# Mutating a minibinder against a SocA-like Panacea domain

A loop tyrosine, two positions along from a tryptophan, marks this site on an antitoxin SocA-like Panacea domain-containing protein from Gammaproteobacteria. Every structure and binding outcome here is a computed prediction, with no assay behind it.

Target sequence: MKYSAIAIANAFIEQANNGKINNLTPMKLQKLMFFAQSWHLKSTNMPLFDGNFERWQYGPVLPEIYHEFKKFGYRSIHELGSNMWNEFHKIDTYDYQVTEFLKQIVDAYGNYTGTELSWMTHQPETAWSNGQLGTIINSQDMINGKV

Starting binder, 94 residues: MKEKLKEVFSKLIDTIEEESGSDIILDKVIDGIEQIKNQKDDEEREFYQDFLLEELKESGNDPLAKALEEAFELAEKSGDPDDVLEKILKELKK

Backbone model:
Amino acid sequence: MKYSAIAIANAFIEQANNGKINNLTPMKLQKLMFFAQSWHLKSTNMPLFDGNFERWQYGPVLPEIYHEFKKFGYRSIHELGSNMWNEFHKIDTYDYQVTEFLKQIVDAYGNYTGTELSWMTHQPETAWSNGQLGTIINSQDMINGKV
Amino acid sequence: MKEKLKEVFSKLIDTIEEESGSDIILDKVIDGIEQIKNQKDDEEREFYQDFLLEELKESGNDPLAKALEEAFELAEKSGDPDDVLEKILKELKK
């Protein structure tokens, strides 16, 4: 894993602030991060960022990221977040590989709404659907699951 | 508080009548409120509330999402949110 989860969240928020993602709500952020981690694991067998997604009612959720951004409710996030130690982390400005990878995730998933993305994670053979509510979605689940 | 709650209920009911021209939207709101009532703690309630509100906004029902958000906020302030939500359900099922 190369980055903290909050660094990747902030990279998506910066793209939204630059007009690349419409309506980046807390739920949509969670799903974009989930698809980014899933594709990175499939491609490299290594996580892009730290943290464990859990199976919540409306799809995969990283609890740290949920608690940081839940104050925006169902509205778009417009502020960068910090980790549980109040540290602001960002991806390296010159990390072109990760920057291009995240742009590809936005190109593939960024035009879906948050609830459309939630529905996609509930489909048969996805990592989320292969376990019970409240459990962790492990790396192997994400490598094997449909995206 | 009671007068403010009556105002919010009236606005919510009027908005639902204007926005829910199909049974699908009304059923979605009823099902959503029932799910919210089933939650054990405030954080889970907020999670389900936010999902319903986001879903309504995405389907083009912004005035309804705003009216319902206001009703949820007053329900939490009432000290008995289950009672408020049940009253809303009763009106919607008429």
């Amino acid at each position: 894993m190369k980055y903290s989860a909050i660094a990747i969240a902030n990279a998506f928020i910066e793209q939204a602030n630059n007009g690349k993602i419409n309506n980046l709500t807390p739920m949509k952020l969670q799903k974009l991060m989930f698809f980014a981690q899933s594709w990175h694991l499939k491609s490299t067998n290594m996580p892009l960022f730290d943290g464990n997604f859990e199976r919540w009612q409306y799809g995969p959720v990283l609890p740290e990221i949920y608690h940081e951004f839940k104050k925006f409710g169902y509205r778009s996030i417009h502020e960068l977040g910090s980790n549980m130690w109040n540290e602001f982390h960002k991806i390296d400005t010159y990390d072109y590989q990760v920057t291009e990878f995240l742009k590809q995730i936005v190109d593939a998933y960024g035009n879906y709404t948050g609830t459309e993305l939630s529905w996609m994670t509930h489909q048969p053979e996805t990592a989320w659907s292969n376990g019970q509510l409240g459990t962790i979605i492990n790396s192997q689940d994400m490598i094997n699951g449909k995206v | 508080m009671k007068e403010k709650l009556k105002e919010v209920f009236s606005k919510l009911i009027d908005t639902i009548e204007e926005e829910s021209g199909s049974d699908i939207i009304l059923d979605k709101v009823i099902d959503g409120i029932e799910q919210i009532k089933n939650q054990k703690d405030d954080e889970e309630r907020e999670f389900y509330q936010d999902f319903l509100l986001e879903e309504l906004k995405e389907s083009g029902n912004d005035p309804l999402a705003k009216a319902l958000e206001e009703a949820f906020e007053l329900a939490e302030k009432s000290g008995d949110p289950d009672d408020v939500l049940e009253k809303i359900l009763k009106e919607l099922k008429k």

That tyrosine is the target's Tyr58, which faces binder helix 3. Each step mutates the best design so far and is compared with it.

## 1. F47H + D50M + L53A + E54A

In helix 3, Phe47 lies against target Trp56, Tyr58 and Tyr66, Asp50 against Gly73, and Leu53 against Tyr74. Glu54 hydrogen-bonds to target Thr25 and touches Met27. The modelled interaction gets much weaker, with no reliable placement for the binder. Losing nonpolar surface at 47 and 53 may contribute.

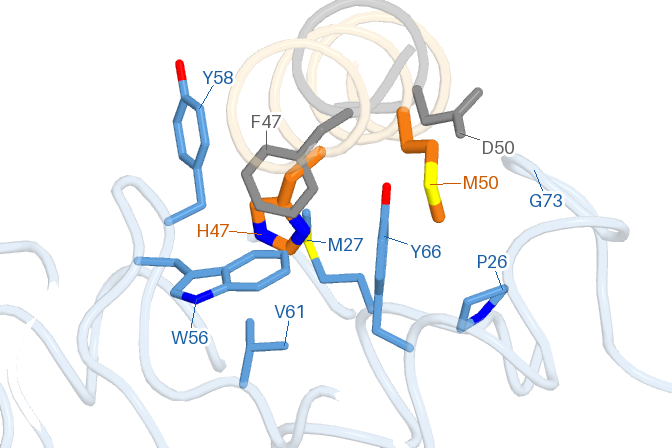
F47H + D50M near target Trp56, Tyr58, Tyr66 and Gly73, with old side chains gray, new ones orange and target residues blue. Here and below, any dashes link polar atoms that lie close in one sampled model; a bond that most other predictions lack is treated as absent in the text.

## 2. K6G + F47Y + D50N + K57D

Lys6, in helix 1, has no lasting target contact. Phe47 meets the target's aromatic cluster, Asp50 its Gly73, and Lys57 its Tyr74. The modelled interaction strengthens, and all four mutations carry forward.

Tyr47 keeps the ring contacts and adds a hydrogen bond to the target's Tyr58 backbone, a plausible but unisolated source of the gain. Asn50 and Asp57 keep their predecessors' partners. Binder Gln35 and Tyr48 gain hydrogen bonds to target Tyr58 and Gln57 respectively, while binder Glu69 leaves Tyr74.

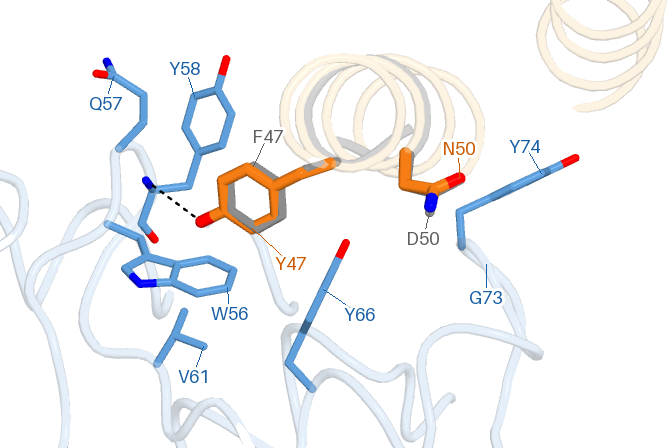
F47Y + D50N near target Trp56, Tyr58, Tyr66 and Gly73.

## 3. E43A + F51D + A65H

Glu43 forms a salt bridge with target Lys70 and a hydrogen bond with His67. Phe51 rests on target Met27, Tyr58 and Thr115, and Ala65, in helix 4, on Tyr74. Predicted binding falls sharply, and no convincing complex forms. Putting a carboxylate on Phe51's largely nonpolar patch is probably costly, as may be losing the salt bridge.

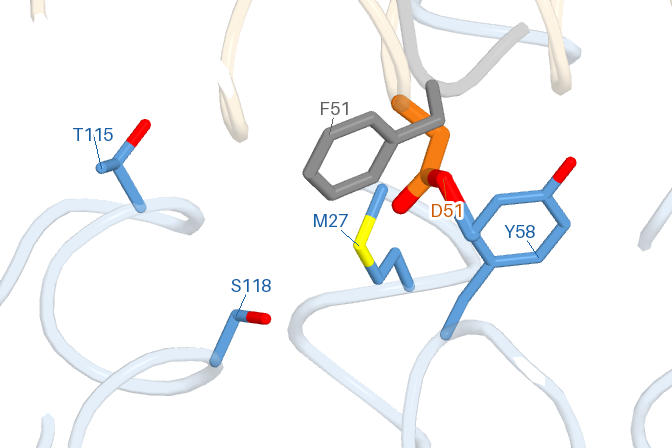
F51D beside target Met27, Tyr58 and Thr115.

## 4. E54A + E58N + D62M + K66R

Glu54 contacts target Thr25 and Met27. Glu58 hydrogen-bonds to target Thr113 and Thr115 and to the Gly114 and Thr115 backbone. Asp62 and Lys66, in helix 4, graze target Tyr74, with Lys66 also near Arg75. The result is a far weaker modelled interaction.

Asn58 still hydrogen-bonds to target Thr115 but loses the backbone bonds, Ala54 and Met62 touch little or nothing, and Arg66 sits near the target's like-charged Arg75. Lost bonds and repulsion could both matter.

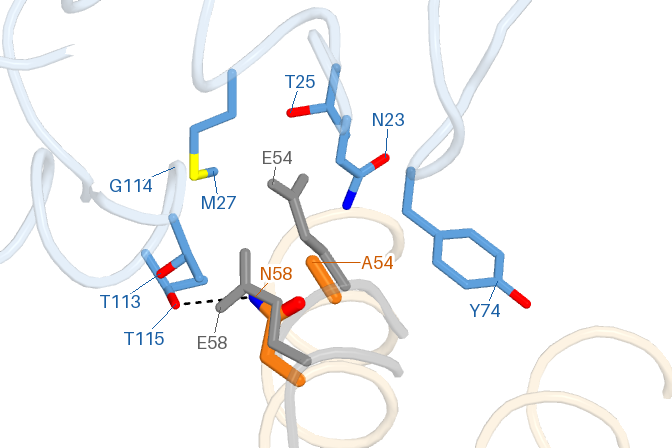
E58N + E54A near target Thr25, Met27, Thr113, Gly114 and Thr115.

## 5. E43M + L53W + E54D + A65L

Glu43 pairs with target Lys70, Glu54 bonds to Thr25, and Leu53 and Ala65 both touch Tyr74. The modelled interaction weakens greatly, leaving the binder's position uncertain. Two larger side chains may crowd target Tyr74, and methionine cannot form the salt bridge.

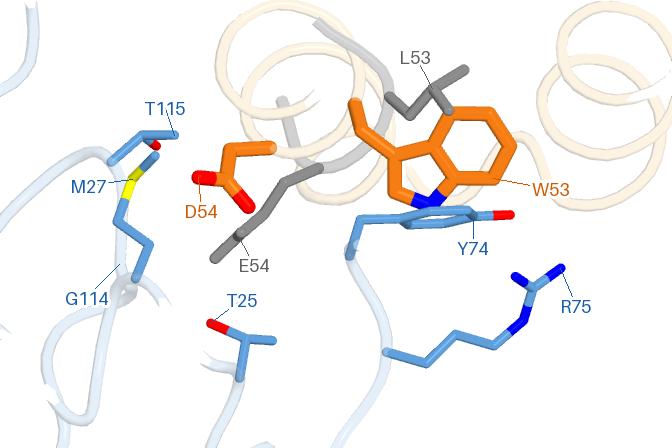
E54D + L53W, overlaid on the earlier design's pose, near target Thr25, Met27 and Tyr74.

## 6. F51L + E54R + D57N + K66G

Phe51 and Glu54 share target Met27, while Asp57 leans on Tyr74 and Lys66 brushes it. Predicted binding is much poorer, with no dependable binding geometry. Possible causes include the lost ring, added positive charge at 54, and glycine loosening helix 4.

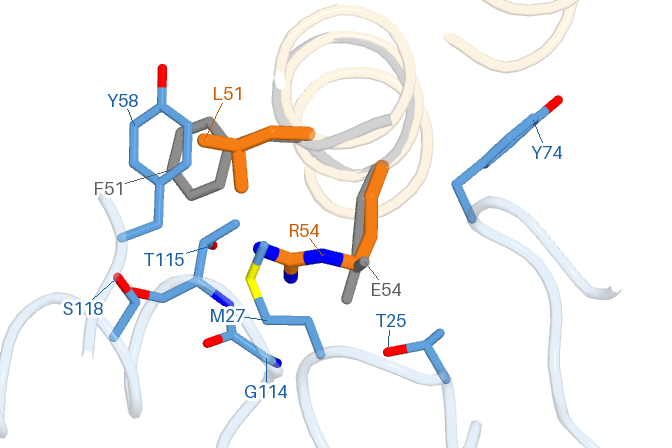
E54R + F51L, overlaid on the earlier design's pose, near target Thr25, Met27 and Tyr58.

## 7. E43Q + N50R + E55D + E69W

Glu43 and Glu69 form salt bridges with target Lys70 and Arg75 respectively. Asn50 sits on target Gly73, and Glu55 skims Thr115. A large drop in the modelled interaction follows.

Arg50 bonds to the target's Lys70 backbone, Asp55 meets Thr115 and Trp69 meets Tyr74, but both salt bridges disappear. Adding positive charge while removing acids probably suits this basic stretch poorly.

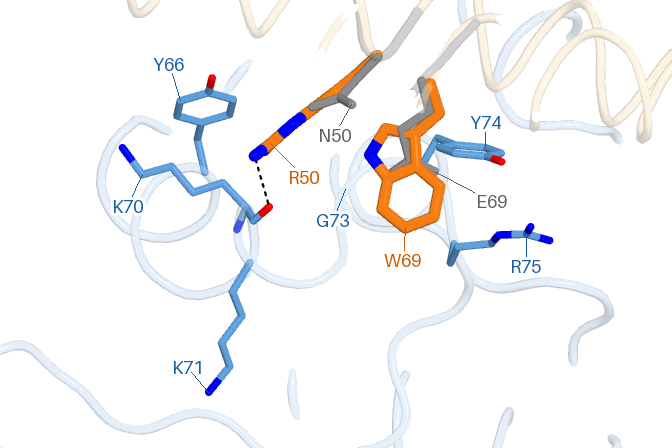
N50R + E69W near target Lys70, Gly73, Tyr74 and Arg75.

## 8. E58R

Glu58 accepts hydrogen bonds from the target's Thr113 to Thr115 segment, where a helix begins. With this single mutation, the modelled interaction becomes far weaker.

Arg58 touches target Asn23 and Thr113 but makes none of those bonds. Backbone NH groups at a helix start welcome a carboxylate, and arginine, itself a donor, is unlikely to substitute.

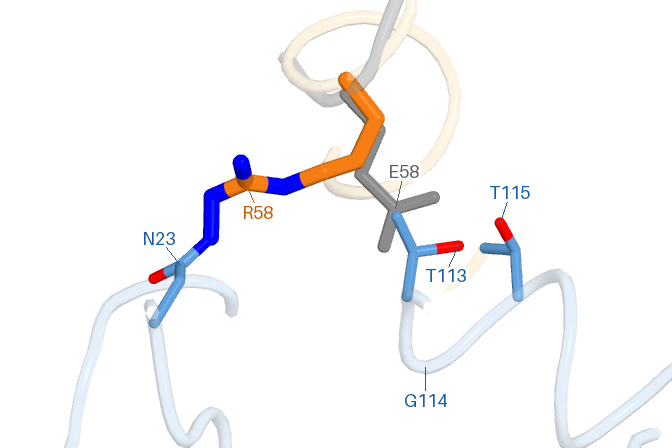
E58R near target Asn23, Thr113, Gly114 and Thr115.

## 9. Y47W + E58S + A65Y

Tyr47 bonds to the target's Tyr58 backbone, Glu58 holds the threonine segment, and Ala65 touches Tyr74. Modelled binding weakens substantially.

Trp47 reaches target Met27 and Val61 but loses Tyr58, Ser58 scarcely reaches Thr113, and Tyr65 stays on Tyr74. The new packing apparently cannot repay the lost hydrogen bonds.

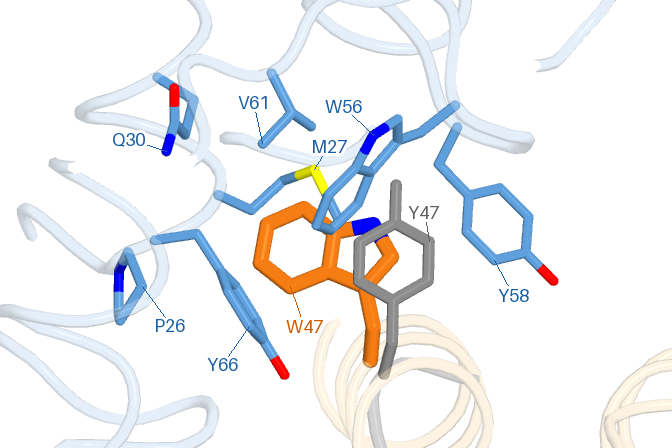
Y47W among target Met27, Trp56, Tyr58, Val61 and Tyr66.

## 10. E43L + F51Y + E54F + E55L

Glu43 engages target His67 and Lys70, Phe51 and Glu54 cover Met27, and Glu55 lies just at Thr115. The modelled interaction comes out much weaker.

Leu43 loses the salt bridge, Tyr51 loses target Thr115, and Phe54 keeps its packing without the hydrogen bond. Leu55 remains peripheral. Removing three acids at once may be part of the cost.

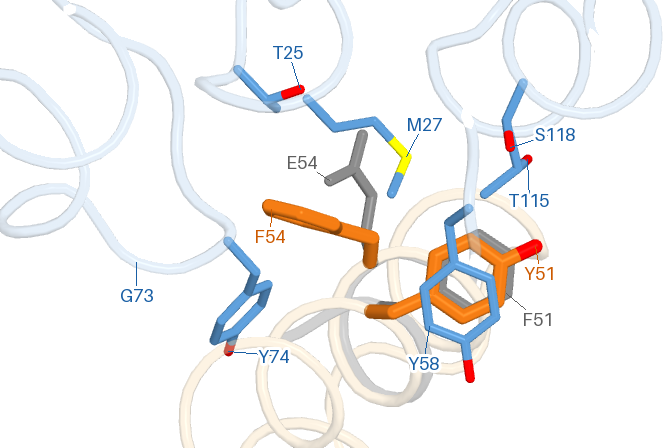
E54F + F51Y near target Thr25, Met27, Tyr58 and Thr115.

## 11. E43D + E54G + E55Q + L85V

Glu43 bridges to target Lys70, Glu54 bonds to Thr25, and Glu55 grazes Thr115. Leu85, in helix 5, makes no persistent target contact. The modelled interaction is essentially unchanged, and the mutations are not kept.

Asp43 preserves the salt bridge and hydrogen-bonds to target Tyr66. Gly54 gives up Thr25 and Met27, suggesting that Glu54's contacts are dispensable, at least in this combination.

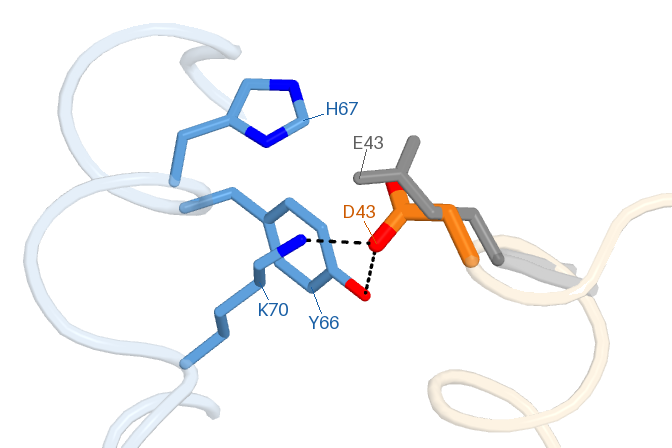
E43D beside target Tyr66, His67 and Lys70.

## 12. Y47N + L53K + E54Q + E55Q

Tyr47 occupies the target's aromatic cluster, Leu53 touches Tyr74, and the two glutamates lie by Thr25 and Thr115. Predicted binding deteriorates severely, and the binder finds no trustworthy position. Losing the ring at 47 is a likely cause, perhaps alongside placing Lys53 near the target's basic loop.

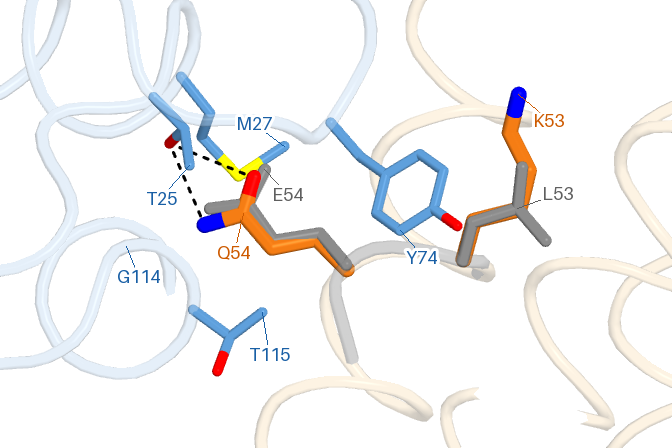
E54Q + L53K near target Thr25, Met27 and Tyr74.

## 13. N50K

Asn50 rests on target Gly73. This mutation alone makes the modelled interaction much weaker.

Lys50 keeps that contact and adds a hydrogen bond to the target's Lys70 backbone, so the contacts do not explain the loss. A long cation near target Lys70 may be unfavorable, consistent with Arg50 in step 7.

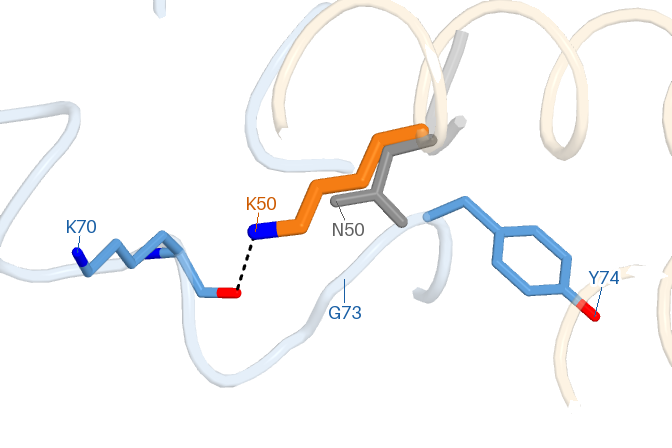
N50K beside target Lys70, Gly73 and Tyr74.

## 14. E43R + F51L + E54M

Glu43 pairs with target Lys70, Phe51 spans Met27, Tyr58 and Thr115, and Glu54 bonds to Thr25. The modelled interaction gets weaker.

Arg43 only brushes target Tyr66, Leu51 loses Thr115, and Met54 lies against Met27, Tyr58 and Gly114. The methionine's packing may partly offset the missing salt bridge and ring.

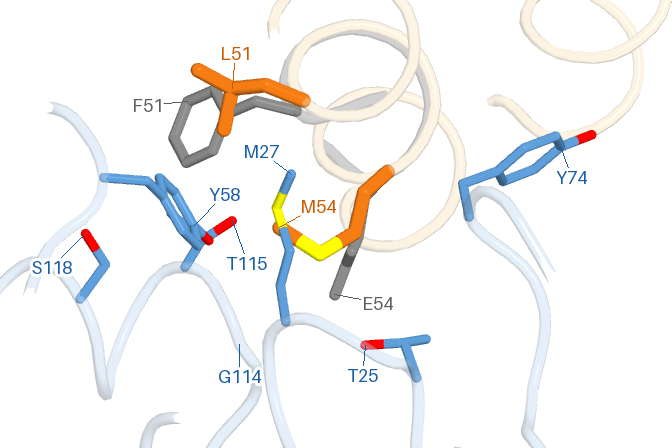
E54M + F51L near target Met27, Tyr58, Gly114 and Thr115.

## 15. E69N

Glu69, in helix 4, forms a salt bridge with target Arg75. The modelled interaction gets stronger, and Asn69 is kept.

Asn69 settles against target Tyr74 instead, while binder Tyr48 loses its hydrogen bond to Gln57. These changes do not clearly explain the gain, but the salt bridge seems optional.

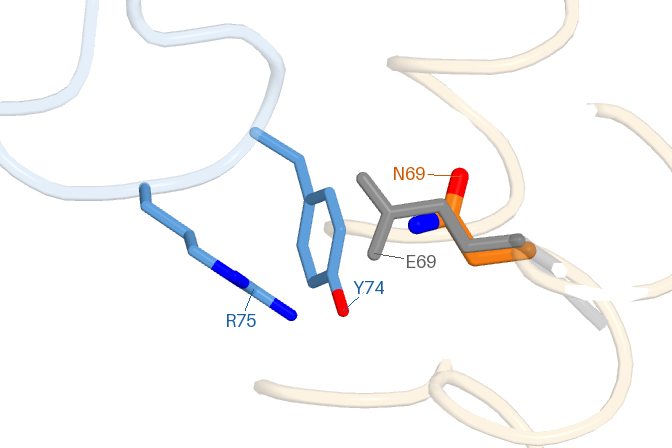
E69N beside target Tyr74 and Arg75.

## 16. Q35E + K66E + N69E

Gln35, in helix 2, hydrogen-bonds to target Tyr58. Lys66 grazes target Tyr74, and Asn69 rests on it. Predicted binding strengthens, and all three mutations carry forward.

Glu35 makes only slight contact with target Tyr58, Glu66 lies loosely by Tyr74 and Arg75, and Glu69 restores the Arg75 salt bridge. Since Asn69 outperformed glutamate in step 15, the gain probably depends on the accompanying mutations, perhaps through added negative charge.

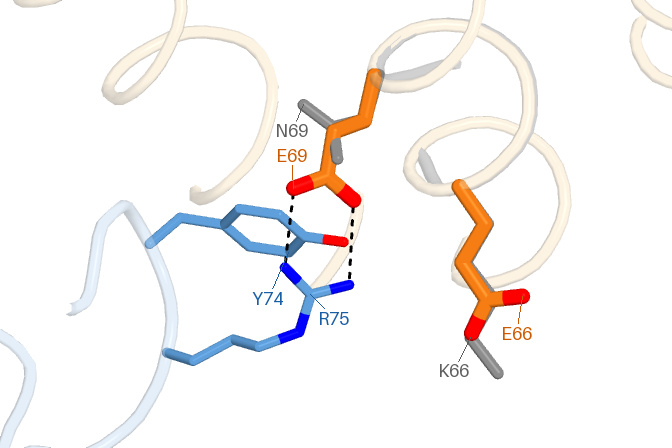
N69E + K66E beside target Tyr74 and Arg75.

## 17. E43D

Glu43's contact is now its salt bridge with target Lys70. The modelled interaction weakens, so glutamate stays.

Asp43 keeps the bridge and adds a backbone hydrogen bond to target Tyr66, leaving the loss unexplained by contacts. The shorter side chain may pair less comfortably, a cost that other mutations could have masked in step 11.

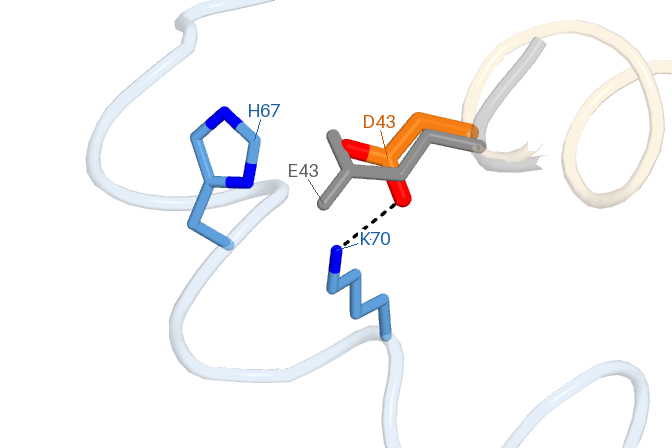
E43D beside target His67 and Lys70.

## What the target wants

The best design comes from step 16 and carries K6G + Q35E + F47Y + D50N + K57D + K66E. Its modelled interaction is far stronger than the starting binder's, with a confidently predicted interface.

Final binder: MKEKLGEVFSKLIDTIEEESGSDIILDKVIDGIEEIKNQKDDEEREYYQNFLLEELDESGNDPLAEALEEAFELAEKSGDPDDVLEKILKELKK

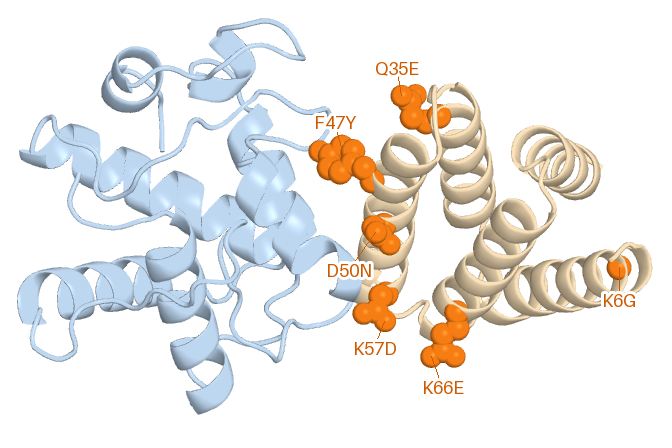
The final complex, target pale blue and binder pale orange, with side chains that differ from the start as orange spheres.

The predictions favor an interface carried by helix 3, with an aromatic center: Tyr47 against target Trp56, Tyr58 and Tyr66, Tyr48 against Gln57 and Tyr58, and Phe51 against Met27, Tyr58 and Thr115. Glutamates flank it, with Glu58 accepting hydrogen bonds from target Thr113 to Thr115 and Glu43 pairing with Lys70. Compact Asn50 suits target Gly73, while Leu53, Asp57 and Ala65 surround Tyr74. Positions 54 and 69 appear more flexible.

The predictions argue against positive charge at 50 or 58 and against shortening Glu43. Replacing the rings at 47 or 51, or adding bulk around target Tyr74, also looks unfavorable, though those mutations appear only in combinations.